# Antibody Fv design against a glutaredoxin

The target was a glutaredoxin from Gammaproteobacteria, a member of a family of small thiol-based redox proteins.

Target sequence: MPKVIIYSKAHCPYCDMAKEFFTEKNISFEEIRIDLDADKRDEMLRLSNNRRTVPQIFINGQSIGGYDDLIALSKSGKLNELLQ

Starting Fv: VH: EVQLVESGGGLVQPGGSLRLSCEASEIEFSLFLMNWVRQAPGKGLEWVSIIWGNGKTYYADSVKGRFTISRDNSKNTMYLQMNSLRAEDTAVYYCARLTSEGGLKFWGQGTLVTVSS VL: QSVLTQPPSVSAAPGQKVTISCSGSSSISEDAGFSWYQQLPGTAPKLLIYDNDKRPSGIPDRFSGSKSGTSATLGITGLQTGDEADYYCGTGLDSGGVTVFGGGTKLTVL

Here is the predicted structure of the unmutated complex.
């Protein structure tokens, strides 16, 4: 079972679309709200190498980037390799 | 490369209607947030409307109730239905895509709408 | 009303540096990401800067962006006559991905 973590905030369209992406694939994920916990925003920045925008997506501990990066990995077929 | 092409502009009388289209290549509209932005002659840029990948829509107050943004995913096309047109709606209308890191990166060439008696 | 305020015009000589300011109202989040657009005469806008200080591929490093609080600045060094254009700042409001634009600044290269 892949471990998927999505850093997000309220009123974030691409956050909602990232969550829908995994839901449609029947892949569970943990959502971490950076607008509810400043420590989690600092954690996201550290783990993503200072990418400040949401969503930030991690699969099995590996930073894959934001929504645009997720879609690019999906189109290339490399996403399936990460989801092992 | 991503290309956006608007069409459907023209001359229309006040109170009339017009439907604009935006077609895309190399991008699936259903996966991204797509915008209409307009620019009246000699004026600045004005955001008009956005449609999310899941179909949620938002509008500028100046057009709310008169304009409707929609999408046909099978044709990879976005529309702006403009009703009850006014002289102040005269503008070049652009479609543009918002990226997840911010900013409108991809723009069409624009289509001119002229509302005049 | 006006959420982002820009000077209506700026000018400088070829080879010089210019800055264009963008002042945000109190409705702008301190975490807002600012973008800058160049519009050459008769063309569509082109993204120059996103997320305050990042350049898309193909934008030369003589274009720079910065942010202080709810205000943003575009810097252009080594001015060329081809830089003569209208420049717009933009930012997202935290409601549905809405973009708001400044009123634009006409840059004249004299």
């Amino acid at each position: 079972m892949p471990k998927v973590i999505i850093y997000s905030k309220a009123h974030c369209p691409y956050c909602d679309m990232a969550k829908e992406f995994f839901t449609e694939k029947n892949i569970s994920f943990e959502e971490i709200r950076i607008d509810l916990d400043a420590d989690k925003r600092d954690e996201m920045l550290r783990l993503s190498n200072n990418r400040r925008t949401v969503p930030q997506i991690f699969i099995n501990g590996q930073s894959i980037g934001g929504y645009d990066d997720l879609i690019a990995l999906s189109k290339s077929g490399k996403l399936n390799e990460l989801l092992q | 490369e991503v290309q956006l092409v608007e069409s459907g502009g023209g001359l229309v009388q006040p109170g009339g209607s017009l439907r604009l289209s935006c077609e895309a290549s190399e991008i699936e509209f259903s996966l991204f947030l797509m915008n209409w932005v307009r620019q009246a002659p000699g004026k600045g840029l004005e955001w008009v409307s956005i449609i999310w990948g899941n179909g949620k829509t938002y509008y500028a107050d100046s057009v709310k109730g008169r304009f409707t943004i929609s999408r046909d995913n099978s044709k990879n096309t976005m529309y702006l239905q403009m009703n009850s047109l006014r002289a102040e709606d005269t503008a070049v209308y652009y479609c543009a895509r918002l990226t997840s890191e911010g900013g409108l990166k991809f723009w069409g060439q624009g289509t001119l709408v002229t509302v005049s008696s | 009303q006006s959420v982002l305020t820009q000077p209506p015009s700026v000018s400088a000589a070829p080879g010089q540096k210019v800055t264009i300011s963008c002042s945000g109202s109190s409705s702008i989040s301190e975490d807002a990401g600012f973008s800058w657009y160049q519009q050459l005469p008769g063309t569509a806008p082109k993204l120059l800067i996103y997320d305050n200080d990042k350049r898309p591929s193909g934008i030369p490093d003589r274009f720079s962006g910065s942010k202080s609080g709810t205000s943003a600045t575009l810097g252009i060094t080594g001015l060329q006559t081809g830089d003569e254009a209208d420049y717009y700042c933009g930012t997202g409001l935290d409601s549905g991905g809405v973009t708001v634009f400044g009123g634009g600044t006409k840059l004249t290269v004299l």

The site combined helical residues (P13, Y14, M17, Y67, D68, D69, I71, K75), loop residues (K9, H11, R51, R52, T53, V54, G66) and Q56 on a strand. Target residues have no prefix, while H: and L: mark the binder's heavy and light chains, numbered sequentially rather than by an antibody scheme.

All structures and outcomes here were computed, and none was confirmed by experiment. Each step tested one or more swaps against the parent sequence, the best design up to that point.

## Step 1: H:S30A/H:L33E/L:G96L

The binding prediction for H:S30A/H:L33E/L:G96L was far weaker than for the parent sequence, which was kept. In CDR-H1, H:S30 had grazed M17, and H:L33 had rested against P13 and Y14 with a backbone hydrogen bond to Y14. L:G96 in CDR-L3 had brushed P13. The variant could not be placed reliably on the target. A charge against nonpolar rings or extra bulk near P13 might be responsible, but the swaps were not separated.

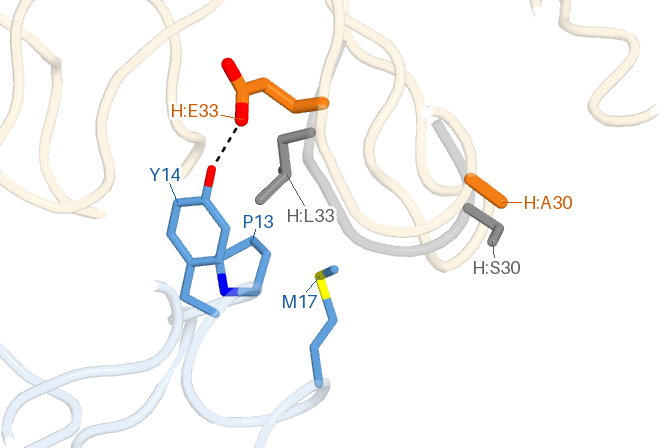
H:L33E and H:S30A near P13, Y14 and M17, with old side chains in gray, new ones in orange and target residues in blue. These views use one predicted model apiece and draw its polar contacts as dashes; only those that persist from model to model count as bonds in the text.

## Step 2: H:F32I

H:F32I was expected to weaken binding sharply and was dropped. This CDR-H1 phenylalanine had lain against Y14 and Y67, and with isoleucine no dependable pose emerged. A short, branched side chain probably could not replace a flat ring against two tyrosines.

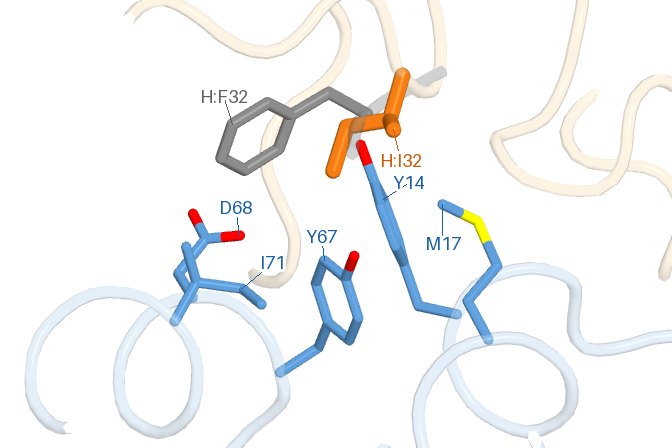
H:F32I laid onto the parent's pose, with Y14, M17, Y67, D68 and I71.

## Step 3: H:L33W

Compared with the parent sequence, the H:L33W variant was predicted to bind far more weakly and was discarded. Leucine had fitted against P13 and Y14, whereas tryptophan left the binding mode uncertain. Both are hydrophobic, so the indole's size or shape was the likely problem.

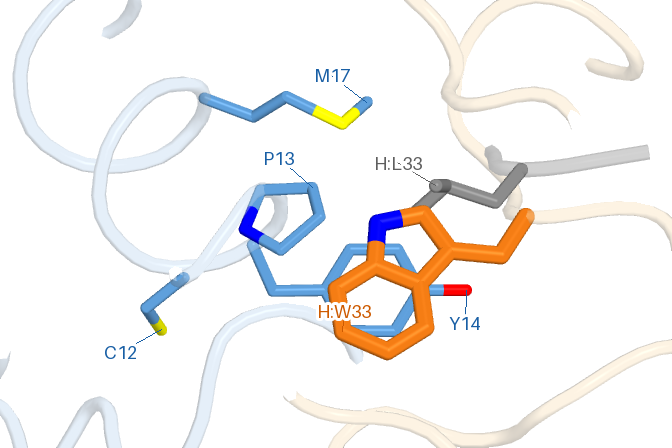
H:L33W with C12, P13, Y14 and M17.

## Step 4: H:T99Y

H:T99Y seemed to leave predicted affinity intact, and the parent sequence stayed. The CDR-H3 threonine had only skimmed Y14 and D68. Tyrosine packed against D68, and neighboring H:L98 gained packing with Y14. There was apparently room for a ring, but the added contact brought no clear benefit.

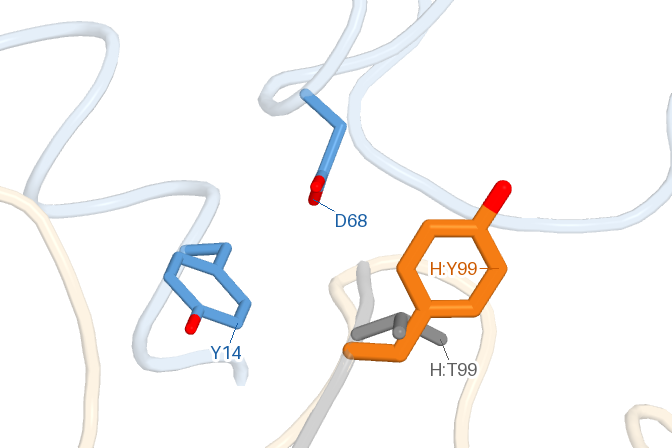
H:T99Y with Y14 and D68.

## Step 5: H:R97V

Relative to the parent sequence, H:R97V weakened the modelled association and was rejected. The CDR-H3 arginine had formed a salt bridge with D68, while valine made no lasting target contact. Also lost were the H:L31 backbone hydrogen bond and H:F32 packing with Y67, and the H:E101 salt bridge with R51. The arginine may therefore have steadied both loops as well as pairing charges.

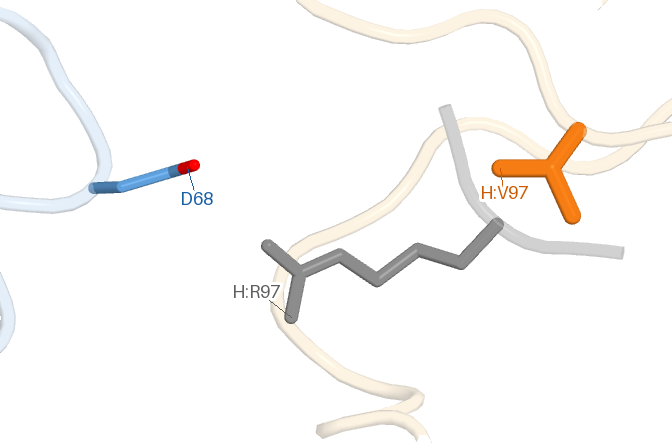
H:R97V with D68.

## Step 6: H:W52Q

The binding prediction improved with H:W52Q, and this variant became the parent sequence. Tryptophan and glutamine both packed against P13 from CDR-H2, so the contacts did not explain the gain. A slimmer, more polar side chain may simply have been easier to accommodate there.

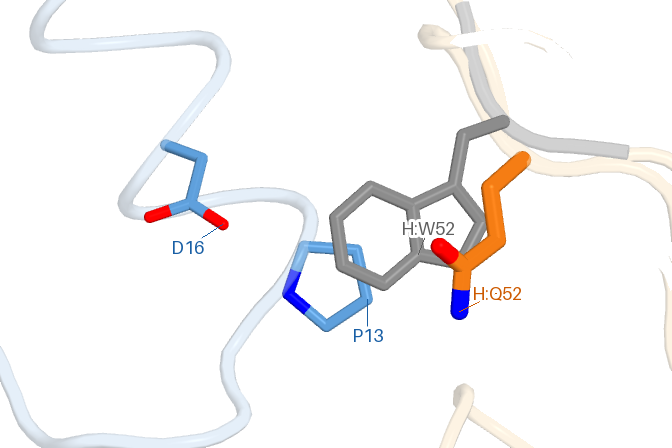
H:W52Q with P13 and D16.

## Step 7: H:T99A

H:T99A was expected to improve binding and was carried forward. Alanine, like threonine, made only glancing contact with Y14 and D68. The changes came next door, where H:S100 gained packing with D68, and H:E101 packed against T53 and hydrogen-bonded to it. Alanine may have let CDR-H3 settle better, although the neutral result with tyrosine argued against a simple size rule.

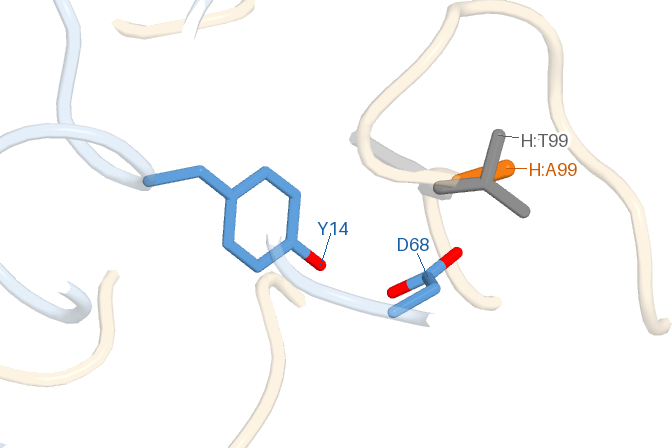
H:T99A with Y14 and D68.

## Step 8: H:E28D

The H:E28D variant and the parent sequence were predicted to bind about equally, so the swap was not kept. The CDR-H1 glutamate had just reached K75, and the shorter aspartate lost that touch. Elsewhere, R52 gained a backbone hydrogen bond with L:D51 and a salt bridge with L:D53, without a net benefit.

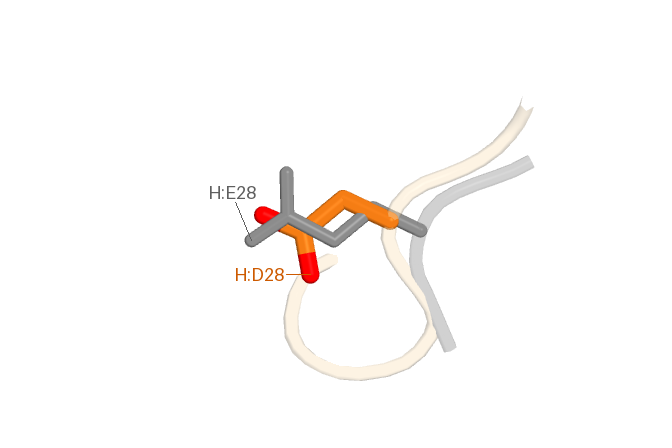
H:E28D, with no target residue close enough to be drawn.

## Step 9: L:E30D

L:E30D seemed to leave computed affinity where it was and was set aside. Neither acid held a stable contact with the target, so shortening this CDR-L1 side chain while keeping its charge gave the interface little to respond to.

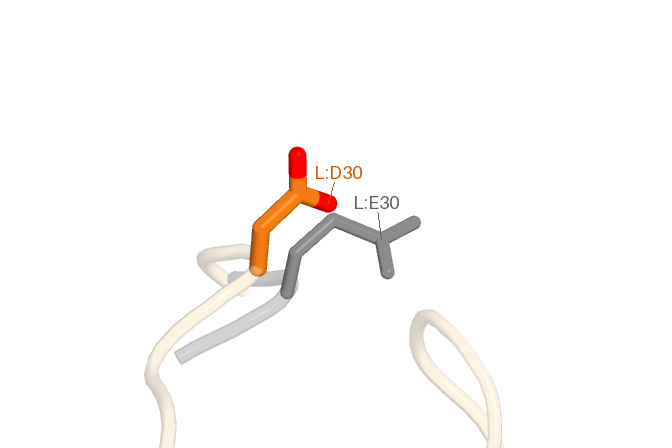
L:E30D, with no target residue near enough to show.

## Step 10: H:L33F

Relative to the parent sequence, H:L33F greatly weakened the predicted association and was dropped. Phenylalanine still packed against P13, Y14 and M17, as leucine did in this parent. However, the backbone hydrogen bond to Y14 disappeared, and H:F32 lost its packing with Y14. Together with the tryptophan result, this suggested that an aromatic ring here disturbs how CDR-H1 sits against Y14.

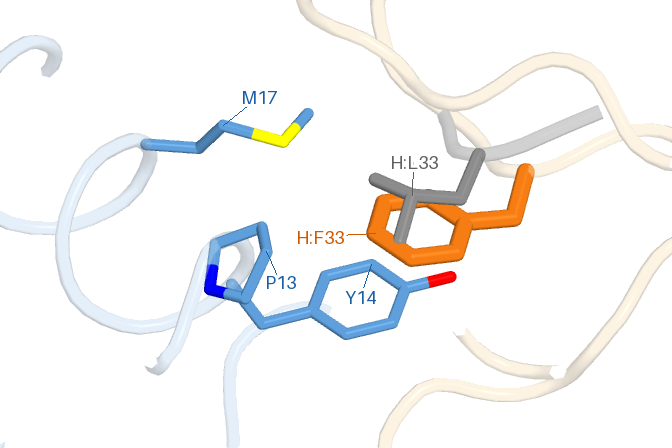
H:L33F with P13, Y14 and M17.

## Step 11: H:F29I/L:K54E/L:L93D

The binding prediction for H:F29I/L:K54E/L:L93D improved on the parent sequence, and all three swaps were adopted. H:29 in CDR-H1 and L:93 in CDR-L3 had no persistent target contact before or after. In CDR-L2, L:K54 had grazed N50, whereas the glutamate grazed R52. H:S100 gained a hydrogen bond to D68, and R52 gained a backbone hydrogen bond with L:D51 and a salt bridge with L:D53. H:E101 lost its contacts with T53.

Replacing a positive charge with a negative one near R52 plausibly helped, but no swap could be credited alone, and the same R52 contacts had brought no gain in step 8.

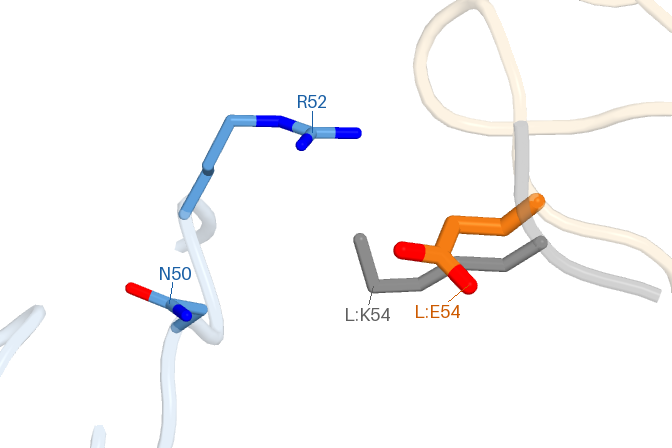
L:K54E with N50 and R52.

## Step 12: L:D51N

L:D51N was expected to leave binding essentially as it was, and the aspartate stayed. Asparagine kept the CDR-L2 backbone hydrogen bond to R52 but gave up the salt bridge with it and the packing against T53. That salt bridge appeared dispensable, perhaps because L:D53 also paired with R52.

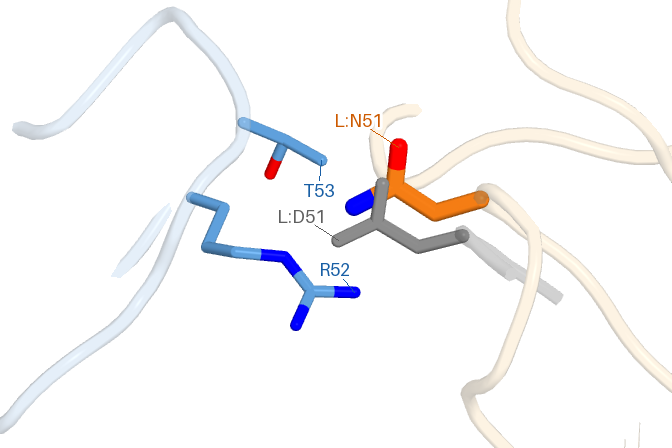
L:D51N with R52 and T53.

## Step 13: H:L31Y/H:F32M/H:S100R

Against the parent sequence, the H:L31Y/H:F32M/H:S100R variant was predicted to bind much more weakly and was rejected. H:Y31 kept the backbone hydrogen bond to Y67 and added packing with I71 and K75. H:M32 still met both tyrosines but traded I71 for D68. H:S100 had nestled against Y14, Y67 and D68, hydrogen-bonding to D68 through both side chain and backbone. Arginine formed salt bridges with D68 and D69 but lost those hydrogen bonds and the tyrosine contacts.

The pose moved, separating H:Q52 from P13 and breaking the L:D51 backbone bond to R52. The new charge pairs apparently did not compensate, though the loss could not be assigned to one swap.

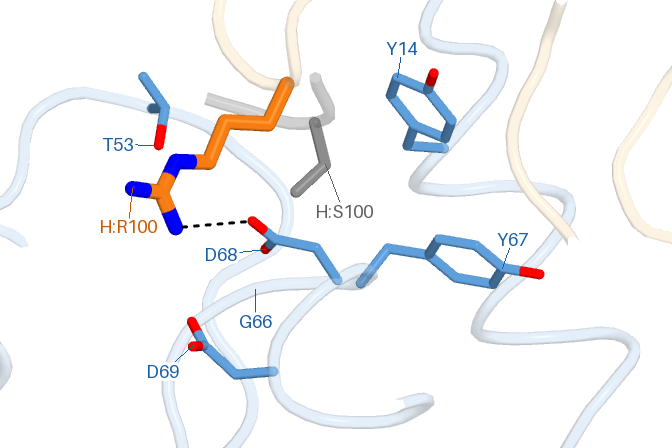
H:S100R with Y14, T53, G66, Y67, D68 and D69.

## Step 14: H:L33M/H:R97M/H:E101S

H:L33M/H:R97M/H:E101S seemed to diminish predicted affinity greatly and was not kept. H:M33 preserved leucine's contacts with P13 and Y14, including the backbone hydrogen bond. H:S101 removed a negative charge close to D69 and lightly touched T53 and D68. H:M97 lost the salt bridge with D68, and H:S100 stopped packing against that residue. Given step 5, the missing arginine was a likely contributor, but it was not isolated here.

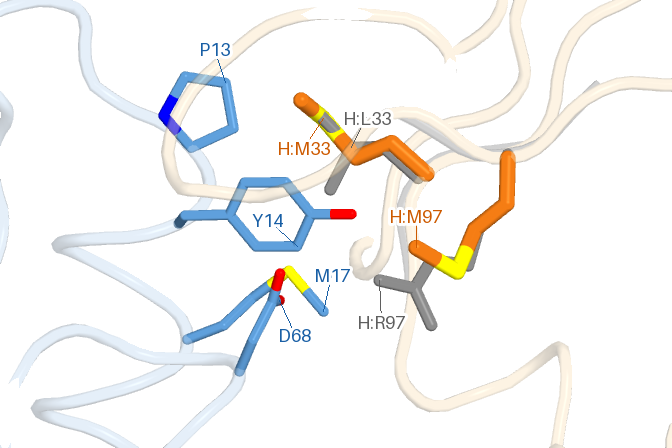
H:L33M and H:R97M with P13, Y14, M17 and D68.

## Step 15: H:S100I

Relative to the parent sequence, H:S100I severely weakened the modelled association and was discarded. Isoleucine still packed against Y14, Y67 and D68, but all of serine's hydrogen bonds to D68 vanished. The binder shifted, bringing H:E28 against K75, H:L31 against I71 and H:F32 against D68. Meanwhile H:L33 and H:Q52 left P13, and the H:R97 salt bridge broke. Serine's small size and hydroxyl probably both mattered for seating the loop.

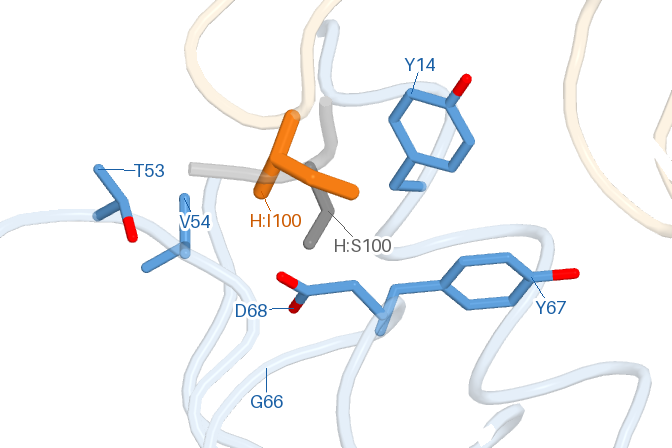
H:S100I with Y14, T53, V54, G66, Y67 and D68.

## Step 16: H:L98F

The binding prediction for H:L98F was about unchanged, and the parent sequence was retained. Both side chains packed against Y14 from CDR-H3, and the backbone hydrogen bond to Y14 persisted. The position seemed to accept either hydrophobic shape.

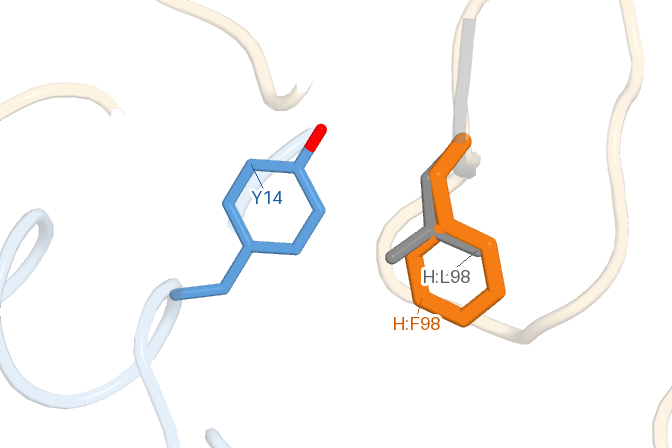
H:L98F with Y14.

## The final design

The best design overall came from step 11 and carried H:F29I/H:W52Q/H:T99A/L:K54E/L:L93D. It was predicted to bind far better than the starting Fv, with a confidently modelled interface.

Final Fv: VH: EVQLVESGGGLVQPGGSLRLSCEASEIEISLFLMNWVRQAPGKGLEWVSIIQGNGKTYYADSVKGRFTISRDNSKNTMYLQMNSLRAEDTAVYYCARLASEGGLKFWGQGTLVTVSS VL: QSVLTQPPSVSAAPGQKVTISCSGSSSISEDAGFSWYQQLPGTAPKLLIYDNDERPSGIPDRFSGSKSGTSATLGITGLQTGDEADYYCGTGDDSGGVTVFGGGTKLTVL

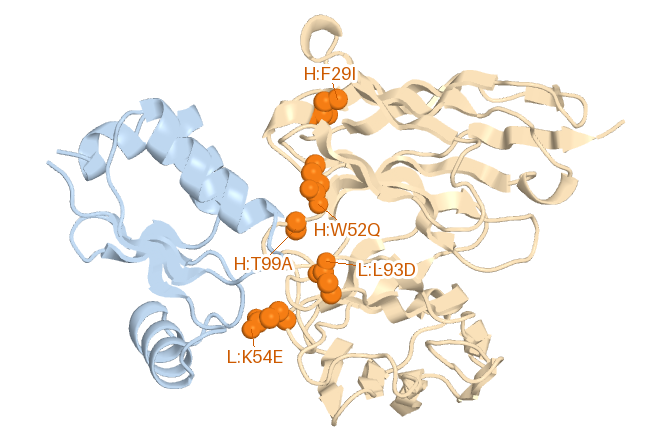
The final complex, with the target in pale blue, the binder in pale orange and side chains that differ from the start as orange spheres.

## What this target wants from a binder

The predictions favored a close fit around P13, Y14, Y67 and D68, supplied mainly by the heavy chain. That meant phenylalanine at H:32 against the two tyrosines, leucine at H:33 against P13 and Y14, arginine at H:97 to pair with D68, and a small, hydrogen-bonding serine at H:100. Backbone hydrogen bonds from H:31 to Y67 and from H:33 and H:98 to Y14 completed this core.

Around it, glutamine was preferred to tryptophan at H:52 and alanine to threonine at H:99, while H:98 took leucine or phenylalanine. On the light chain, an acidic CDR-L2 faced R52, though the charge at L:51 was optional, and L:D94 made a backbone hydrogen bond to K9.

The predictions argued against aromatic rings at H:33, isoleucine at H:32, bulk at H:100 and loss of the H:97 arginine. Extra packing or salt bridges did not rescue variants that displaced this core.